How can a small protein grip a surface studded with positive charges and interrupted by glycine-bearing loops and aromatic rings? Each feature offers different chemistry, and any charge that is covered up must be compensated for the water it loses. This is the problem posed by the target, a methylated-DNA-[protein]-cysteine S-methyltransferase DNA binding domain-containing protein from Acidobacteriota. All structures here are modelled, and changes in binding are judged by a computed score, with no laboratory measurement.

Target sequence: MPTEPAAHKTVMRKRILAAIRTIPYGKVSTYGAIGRAAGFPGAARQVAWTLHRSFGLPWHRVVGAGGEIKLRGDSAIEQRLRLEAEGVTFSGRRVDMRRHEFKVPRTGATRKSKGRRKRTKRPPTSVRD

The starting design, a 79-residue minibinder: QDYKNMSEKEMKKEISFIIDLFKNGNPSKKEVKKYAEIYDNIAYEHPESDFVKEQSEKYDEVEDKYIAIILEMFQEEEQ

The predicted pose of the binder on its target:
Amino acid sequence: MPTEPAAHKTVMRKRILAAIRTIPYGKVSTYGAIGRAAGFPGAARQVAWTLHRSFGLPWHRVVGAGGEIKLRGDSAIEQRLRLEAEGVTFSGRRVDMRRHEFKVPRTGATRKSKGRRKRTKRPPTSVRD
Amino acid sequence: QDYKNMSEKEMKKEISFIIDLFKNGNPSKKEVKKYAEIYDNIAYEHPESDFVKEQSEKYDEVEDKYIAIILEMFQEEEQ
């Protein structure tokens, strides 16, 4: 298999996946910033790969540098429409990053004190409906 | 390739070469794939390196020119 060493890239992809999931409604992050926040500077390609191979991620909230949509064709149109439906504004072809860029926090994957279980995976129904 | 045991001098040389290639060169699609993978492996094995951290935004800027091509190559490899 060409570019996918199994074990050591799995941890990276899990952290990247977790970082992508933190991007809230109405916000965007760049491929590079997600990699850096996950602890892997220079891993923008791996972020793109993770999005390509995964389902259920907010892929539309990931953009290129300066807010540029990097997808092509129908996927680019869909990305813009989804972002606009979330209230994201554009300056020309680029997301207004001053208003909409989200600074992805360091993932909690390395927090091991007390071995806390994942009871905060989702707020415990405070916004449940 | 043994990226984990790469010396700092070797790492700086390779990262600088890759950034220059993407910024000032005209890499083929195969070269983009090759050197982006090499960069990823170095950065993966040395996330604590100050040099890797300092260069990451510059690398992201120059690699960004090729993200659309990289996405297309992912689709081509899956066929």

The binder meets the target with its second and third helices. Each mutant is built from the incumbent, the best design so far, and compared with it. Substitutions carry forward only when their mutant becomes the incumbent.

Q: What happens with Glu37Asp in the binder's second helix and Asp60Phe in its third?

A: Predicted affinity is far lower. Binder Glu37 only grazes target Arg45, whereas Asp60 rests against target Gly32 and forms a salt bridge with Arg36. The mutant has no reliable bound arrangement. Trading that charge pair for a bulky ring is the likelier cause, though the two substitutions are not separated.

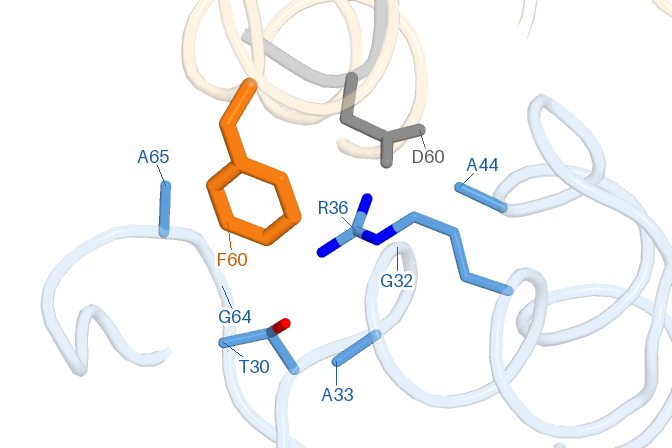
Asp60Phe, with the old side chain in gray, the new one in orange and target residues, including Gly32 and Arg36, in blue. These views use one predicted model apiece and draw its polar contacts as dashes; only those that persist from model to model count as bonds in the text.

Q: How does Phe74Glu, toward the end of the third helix, fare?

A: Computed binding goes down sharply. The binder's phenylalanine lies against target Ala48, Trp49 and His52, and with glutamate the binder cannot be placed confidently. A carboxylate is costly to strip of water and presumably makes a poor cover for this largely nonpolar patch.

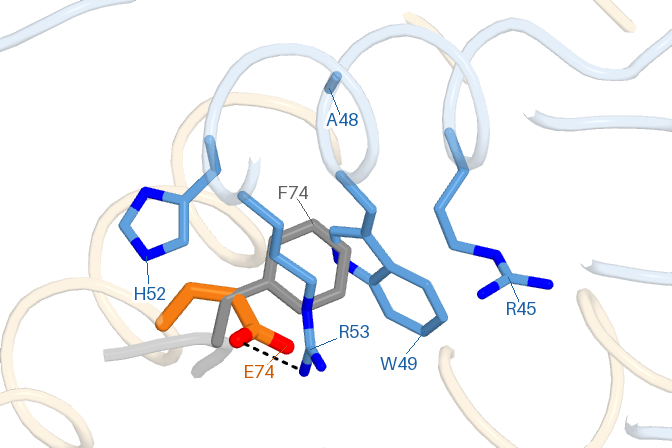
Phe74Glu beside target Ala48, Trp49 and His52.

Q: What does Asp64Glu, in the middle of the third helix, do?

A: It is predicted to destabilize the complex greatly. Binder Asp64 hydrogen-bonds to the backbone of target Ala65 and holds target Lys70 through both a salt bridge and a backbone hydrogen bond, despite the nearby negative charge of target Glu68. No dependable pose emerges with glutamate. Since the charge is unchanged, the extra methylene probably spoils a close geometric fit.

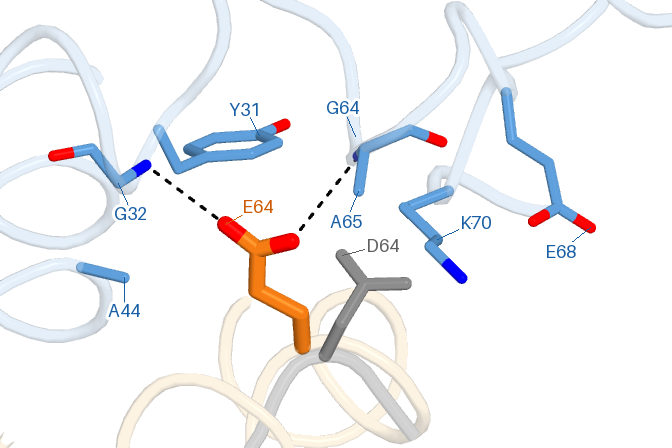
Asp64Glu with target Ala65, Glu68 and Lys70.

Q: What if Asp64Glu comes with Ile67Leu, one helical turn along?

A: The pair is far inferior by the score. In the incumbent, Ile67 nestles against target Tyr31 and Lys70, next to the polar contacts of Asp64. The mutant's placement is uncertain. Asp64Glu alone causes a large drop, so all that can be said of leucine is that it offers no rescue.

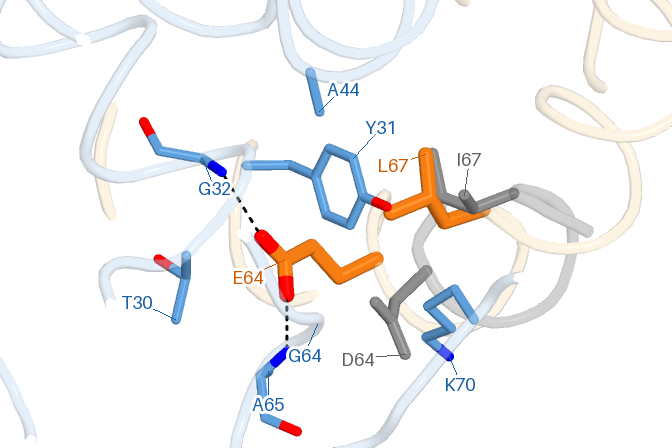
Asp64Glu and Ile67Leu near target Tyr31, Ala65 and Lys70.

Q: What is the effect of Asp60Asn alone?

A: It is predicted to diminish binding severely. Asparagine has nearly the shape of aspartate but cannot form the salt bridge to target Arg36, and the mutant finds no convincing pose. This suggests that the carboxylate itself matters at binder position 60.

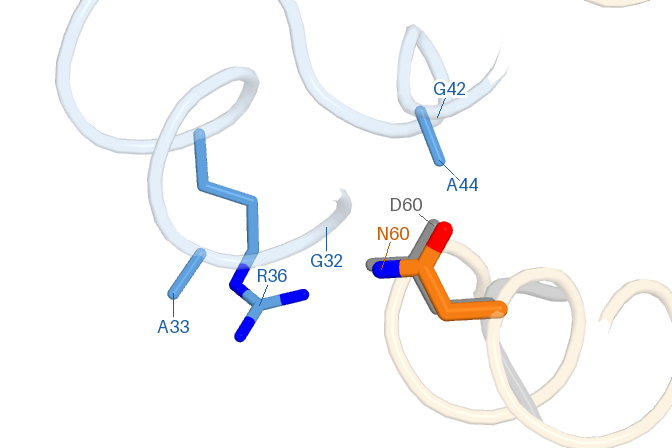
Asp60Asn, laid onto the earlier design's pose, with target Gly32 and Arg36.

Q: How do Asp60Leu and Ile67Glu, both in the third helix, perform together?

A: Computed binding goes far down, and the new contacts cannot be read with confidence. Leucine removes the charge facing target Arg36, while glutamate puts a charge where isoleucine lay against target Tyr31 and Lys70. Either mismatch could be responsible, and keeping the binder's net charge is evidently not enough.

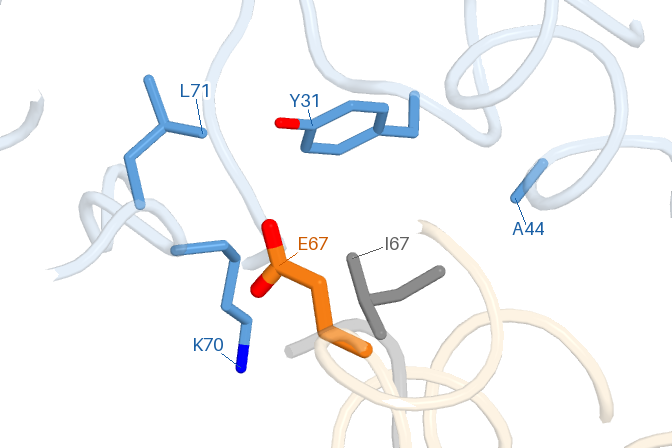
Ile67Glu, superimposed on the earlier design's pose, near target Tyr31 and Lys70.

Q: What comes of pairing Glu37Pro with Phe74Glu?

A: Predicted affinity is much lower, with no trustworthy pose. Binder position 37 has only marginal contact with target Arg45, although proline could distort the second helix. Replacing the ring that covers target Ala48, Trp49 and His52 with glutamate already causes a large loss alone, so proline's share is unknown.

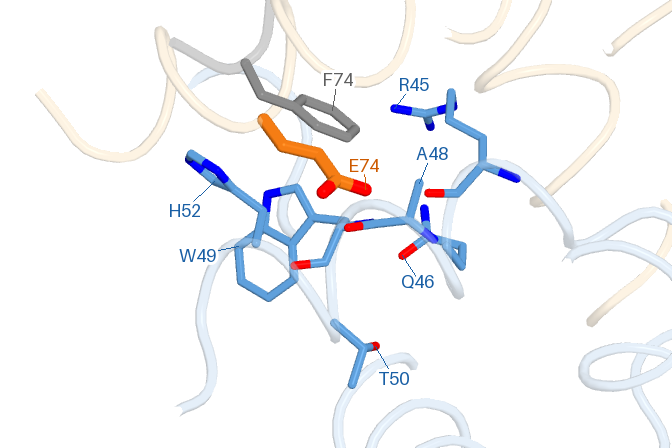
Phe74Glu, laid onto the earlier design's pose, facing target Ala48, Trp49 and His52.

Q: What does Leu71Val, in the third helix, do?

A: Computed binding is essentially unchanged. The binder's leucine only brushes target Tyr31, Ala48, Lys70 and Leu71. Valine settles against the target's Leu71, and binder Glu78 gains a hydrogen bond to target His52. A smaller nonpolar side chain seems tolerated here, but the starting design remains the incumbent.

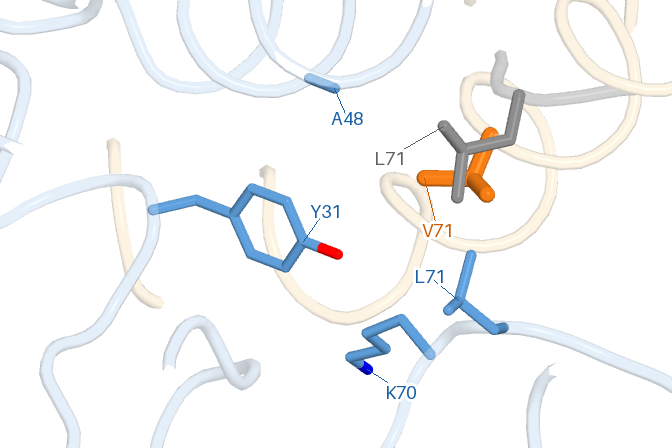
Binder Leu71Val among target Tyr31, Ala48, Lys70 and Leu71.

Q: How does Lys53Arg, early in the third helix, fare?

A: It is predicted to boost binding, and the mutant becomes the incumbent. Lysine scarcely reaches target Pro41, whereas arginine lies against it, though close to the like charge of target Arg106. Binder Glu63 gains contact with target Ala44, and binder Asp60 loses contact with target Gly32. The broad guanidinium group may gain more from packing than it pays in repulsion.

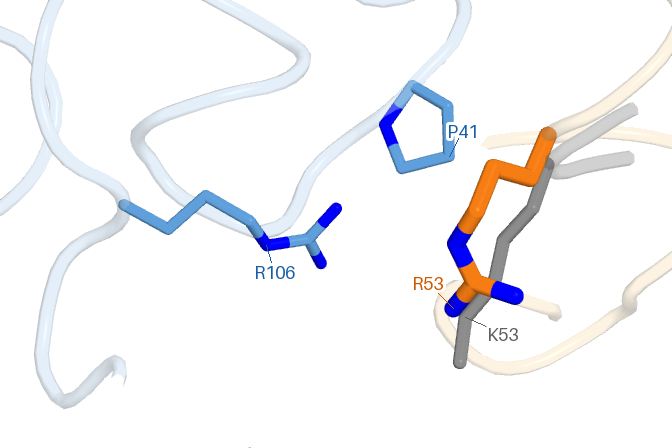
Lys53Arg with target Pro41 and Arg106, the old binder laid onto the new pose.

Q: What happens with Ala36Gly and Tyr44Asp, both in the second helix?

A: Predicted affinity is higher, and both substitutions carry forward. Binder Tyr44 leans on target His8 and Met12 and hydrogen-bonds to the His8 backbone. Aspartate gives up Met12, still touches and hydrogen-bonds to His8, and adds a salt bridge to target Lys9. Binder position 36 skims target Arg45 before and after.

The pose also shifts, bringing binder Tyr59 against target Gly42 and binder Glu63 against target Arg45, with a hydrogen bond to that residue's backbone. The new charge pair is an appealing explanation, but glycine may contribute too.

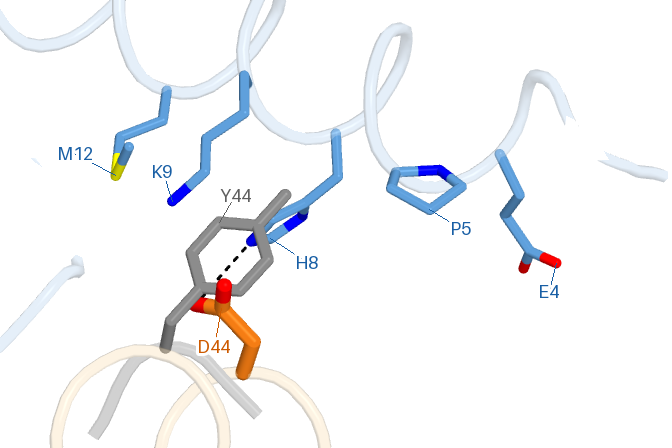
Tyr44Asp beside target His8, Lys9 and Met12.

Q: What about Asp40Glu in the second helix with Phe74Trp in the third?

A: This mutant is inferior by the score. Binder Asp40 forms a salt bridge with target Arg45 and a hydrogen bond with Gln46. Glutamate keeps both, lies along Arg45 and adds a bridge to target Lys9. Tryptophan covers target Ala48 and Trp49 as phenylalanine does, while binder Glu63 loses target Ala44. These contacts do not readily explain the decline, and they show that an added salt bridge is no guarantee of a gain.

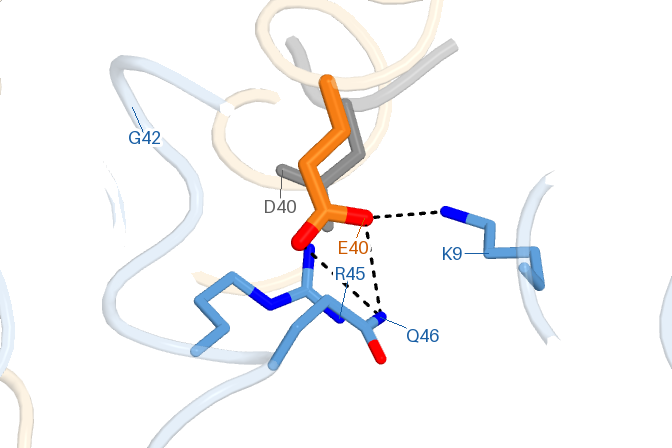
Asp40Glu with target Lys9, Arg45 and Gln46.

Q: How do Asp44Gln in the second helix and Ser56Arg in the third perform?

A: Computed binding goes down. Glutamine preserves the contact and hydrogen bond with target His8 but loses the salt bridge to Lys9. Arginine rests on target Pro41 as serine does, and binder Asp64 loses touch with target Gly64. Both substitutions make the binder more positive opposite a basic surface, so either might be at fault.

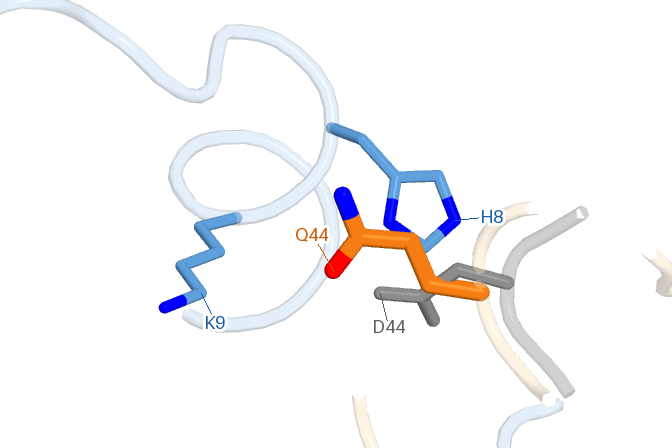
Asp44Gln next to target His8 and Lys9.

Q: What do Ser56Glu and Asp64Phe, both in the third helix, do?

A: They are predicted to destabilize the complex severely, leaving no credible pose. Binder Ser56 simply touches target Pro41, but Asp64 fits against target Gly64 and Ala65 and pairs with Lys70. Phenylalanine can supply neither the side-chain hydrogen bond nor the salt bridge. Given the result for Asp64Glu, position 64 is the stronger suspect.

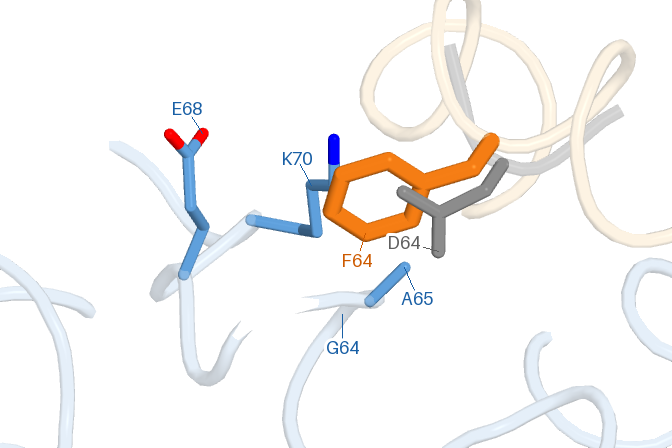
Asp64Phe, overlaid on the earlier design's pose, with target Gly64, Ala65 and Lys70.

Q: What follows from Arg53Lys and Glu78Asn, at opposite ends of the third helix?

A: The mutant is superior by the score and becomes the incumbent. Binder Arg53 by now sits near the like charge of target Arg111, and the restored lysine makes no lasting target contact. Binder position 78 exchanges a salt bridge with the target's own Arg53 for a hydrogen bond to target His52, while binder Glu63 loses target Ala44.

Relief of repulsion or the new hydrogen bond could account for the gain. Arginine's earlier advantage may belong to the earlier pose, or asparagine may simply outweigh its loss.

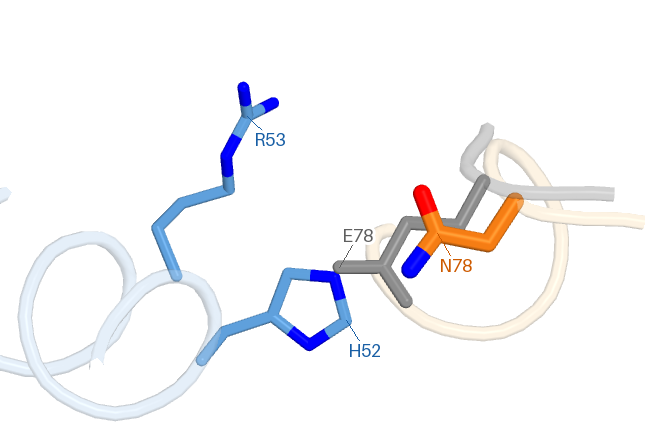
Glu78Asn with target His52 and Arg53.

Q: What is the effect of Tyr39Phe in the second helix with Phe74Tyr in the third?

A: Predicted affinity is far lower. Binder position 39 hardly meets target Gly42 with either ring. Tyr74 still covers target Ala48, Trp49 and His52, but the backbone hydrogen bond from position 74 to His52 disappears, as does the hydrogen bond from binder Asp44 to target His8.

Binder Ser56, Glu57 and Glu63 gain contacts with target Gly42, Pro41 and Ala44, respectively, so the size of the drop is hard to explain. The added hydroxyl may suit its surroundings poorly, but it is not tested alone.

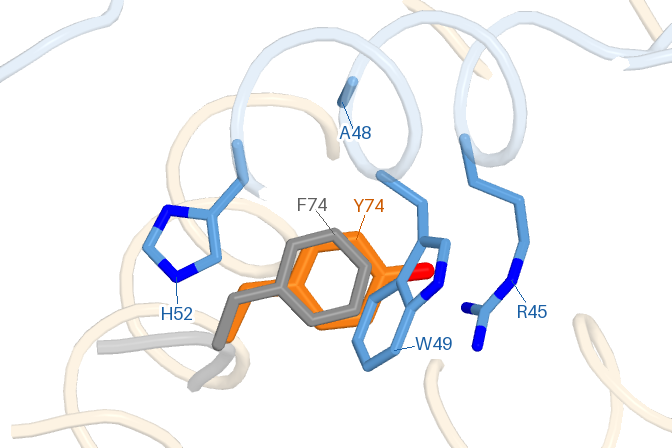
Phe74Tyr against target Ala48, Trp49 and His52.

Q: How do Asp60Glu and Ile67Asp fare in the third helix?

A: They are predicted to diminish binding greatly, and no reliable pose remains. The incumbent's Asp60 lies against target Gly32 and Gly42, bonding to the Gly42 backbone and pairing with Arg36. Its Ile67 contacts target Tyr31, Ala44 and Lys70. Glutamate may be too long for the first site, and aspartate too polar for the second.

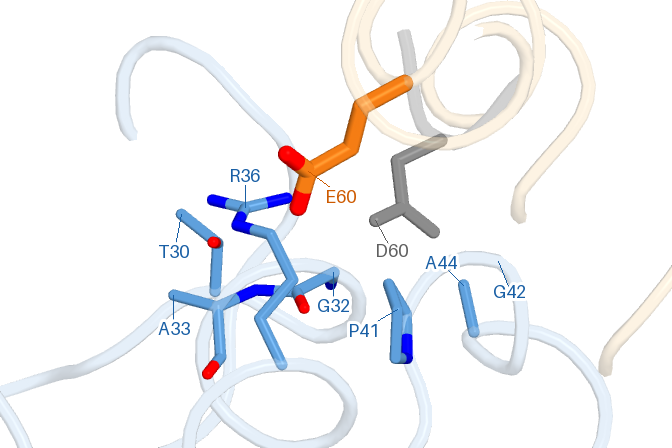
Asp60Glu, laid onto the earlier design's pose, with target Gly32, Arg36 and Gly42.

Q: What happens with Glu48Tyr, in the loop between the second and third helices, and Phe74Met?

A: Computed binding goes down steeply. Binder Glu48 has no persistent target partner, while tyrosine reaches target Glu4. Methionine retains target Ala48 and Trp49 but loses both the packing and the hydrogen bond with His52. Elsewhere, binder Glu63 and Leu71 pick up target Ala44 and Tyr31, respectively, and binder Asp64 loses target Gly64. A flexible chain may be a poor replacement for the flat ring, though the loop substitution could share the blame.

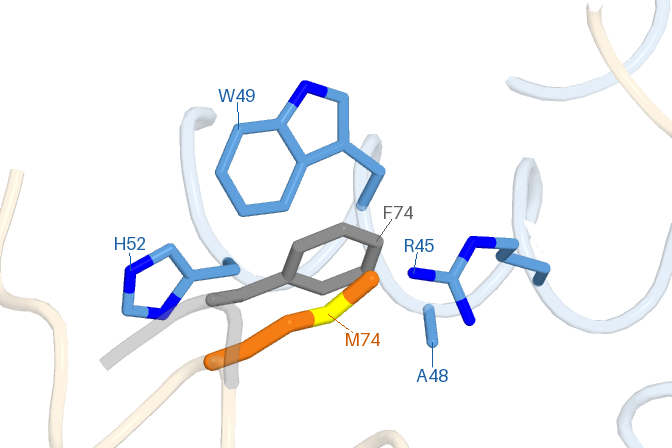
Phe74Met near target Ala48, Trp49 and His52.

The best design overall carries Ala36Gly, Tyr44Asp and Glu78Asn, with position 53 back to lysine. Its predicted affinity is far higher than that of the starting design, and its interface is modelled with confidence.

Its sequence: QDYKNMSEKEMKKEISFIIDLFKNGNPSKKEVKKYGEIYDNIADEHPESDFVKEQSEKYDEVEDKYIAIILEMFQEENQ

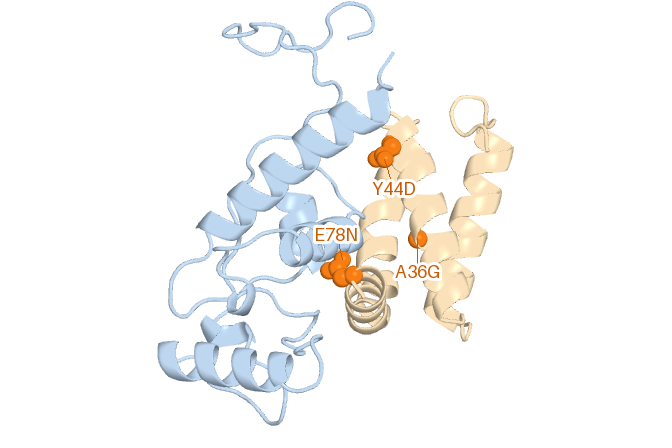
The whole final complex, with the target in pale blue, the binder in pale orange and side chains that differ from the start as orange spheres.

The predictions favor a binder that meets this target's basic residues with short, precisely placed acids. Binder Asp60 pairs with target Arg36 and binder Asp64 with target Lys70, and each also hydrogen-bonds to loop backbone. Single substitutions point to the importance of charge at position 60 and of length at position 64. On the second helix, Asp40 serves target Arg45 and Gln46, and Asp44 serves target His8 and Lys9, although the evidence for both comes from paired substitutions.

Further along the third helix, the predictions favor nonpolar packing, with Ile67 against target Tyr31, Ala44 and Lys70, and Phe74 over target Ala48, Trp49 and His52. Binder position 71 accepts leucine or valine, and the neutral amide of Asn78 offers target His52 a hydrogen bond. The changes to avoid are neutralizing Asp60, lengthening Asp64 and putting an acid in place of Phe74. With less certainty, because they appear only in pairs, the predictions also disfavor acids at position 67 and tryptophan, tyrosine or methionine at position 74.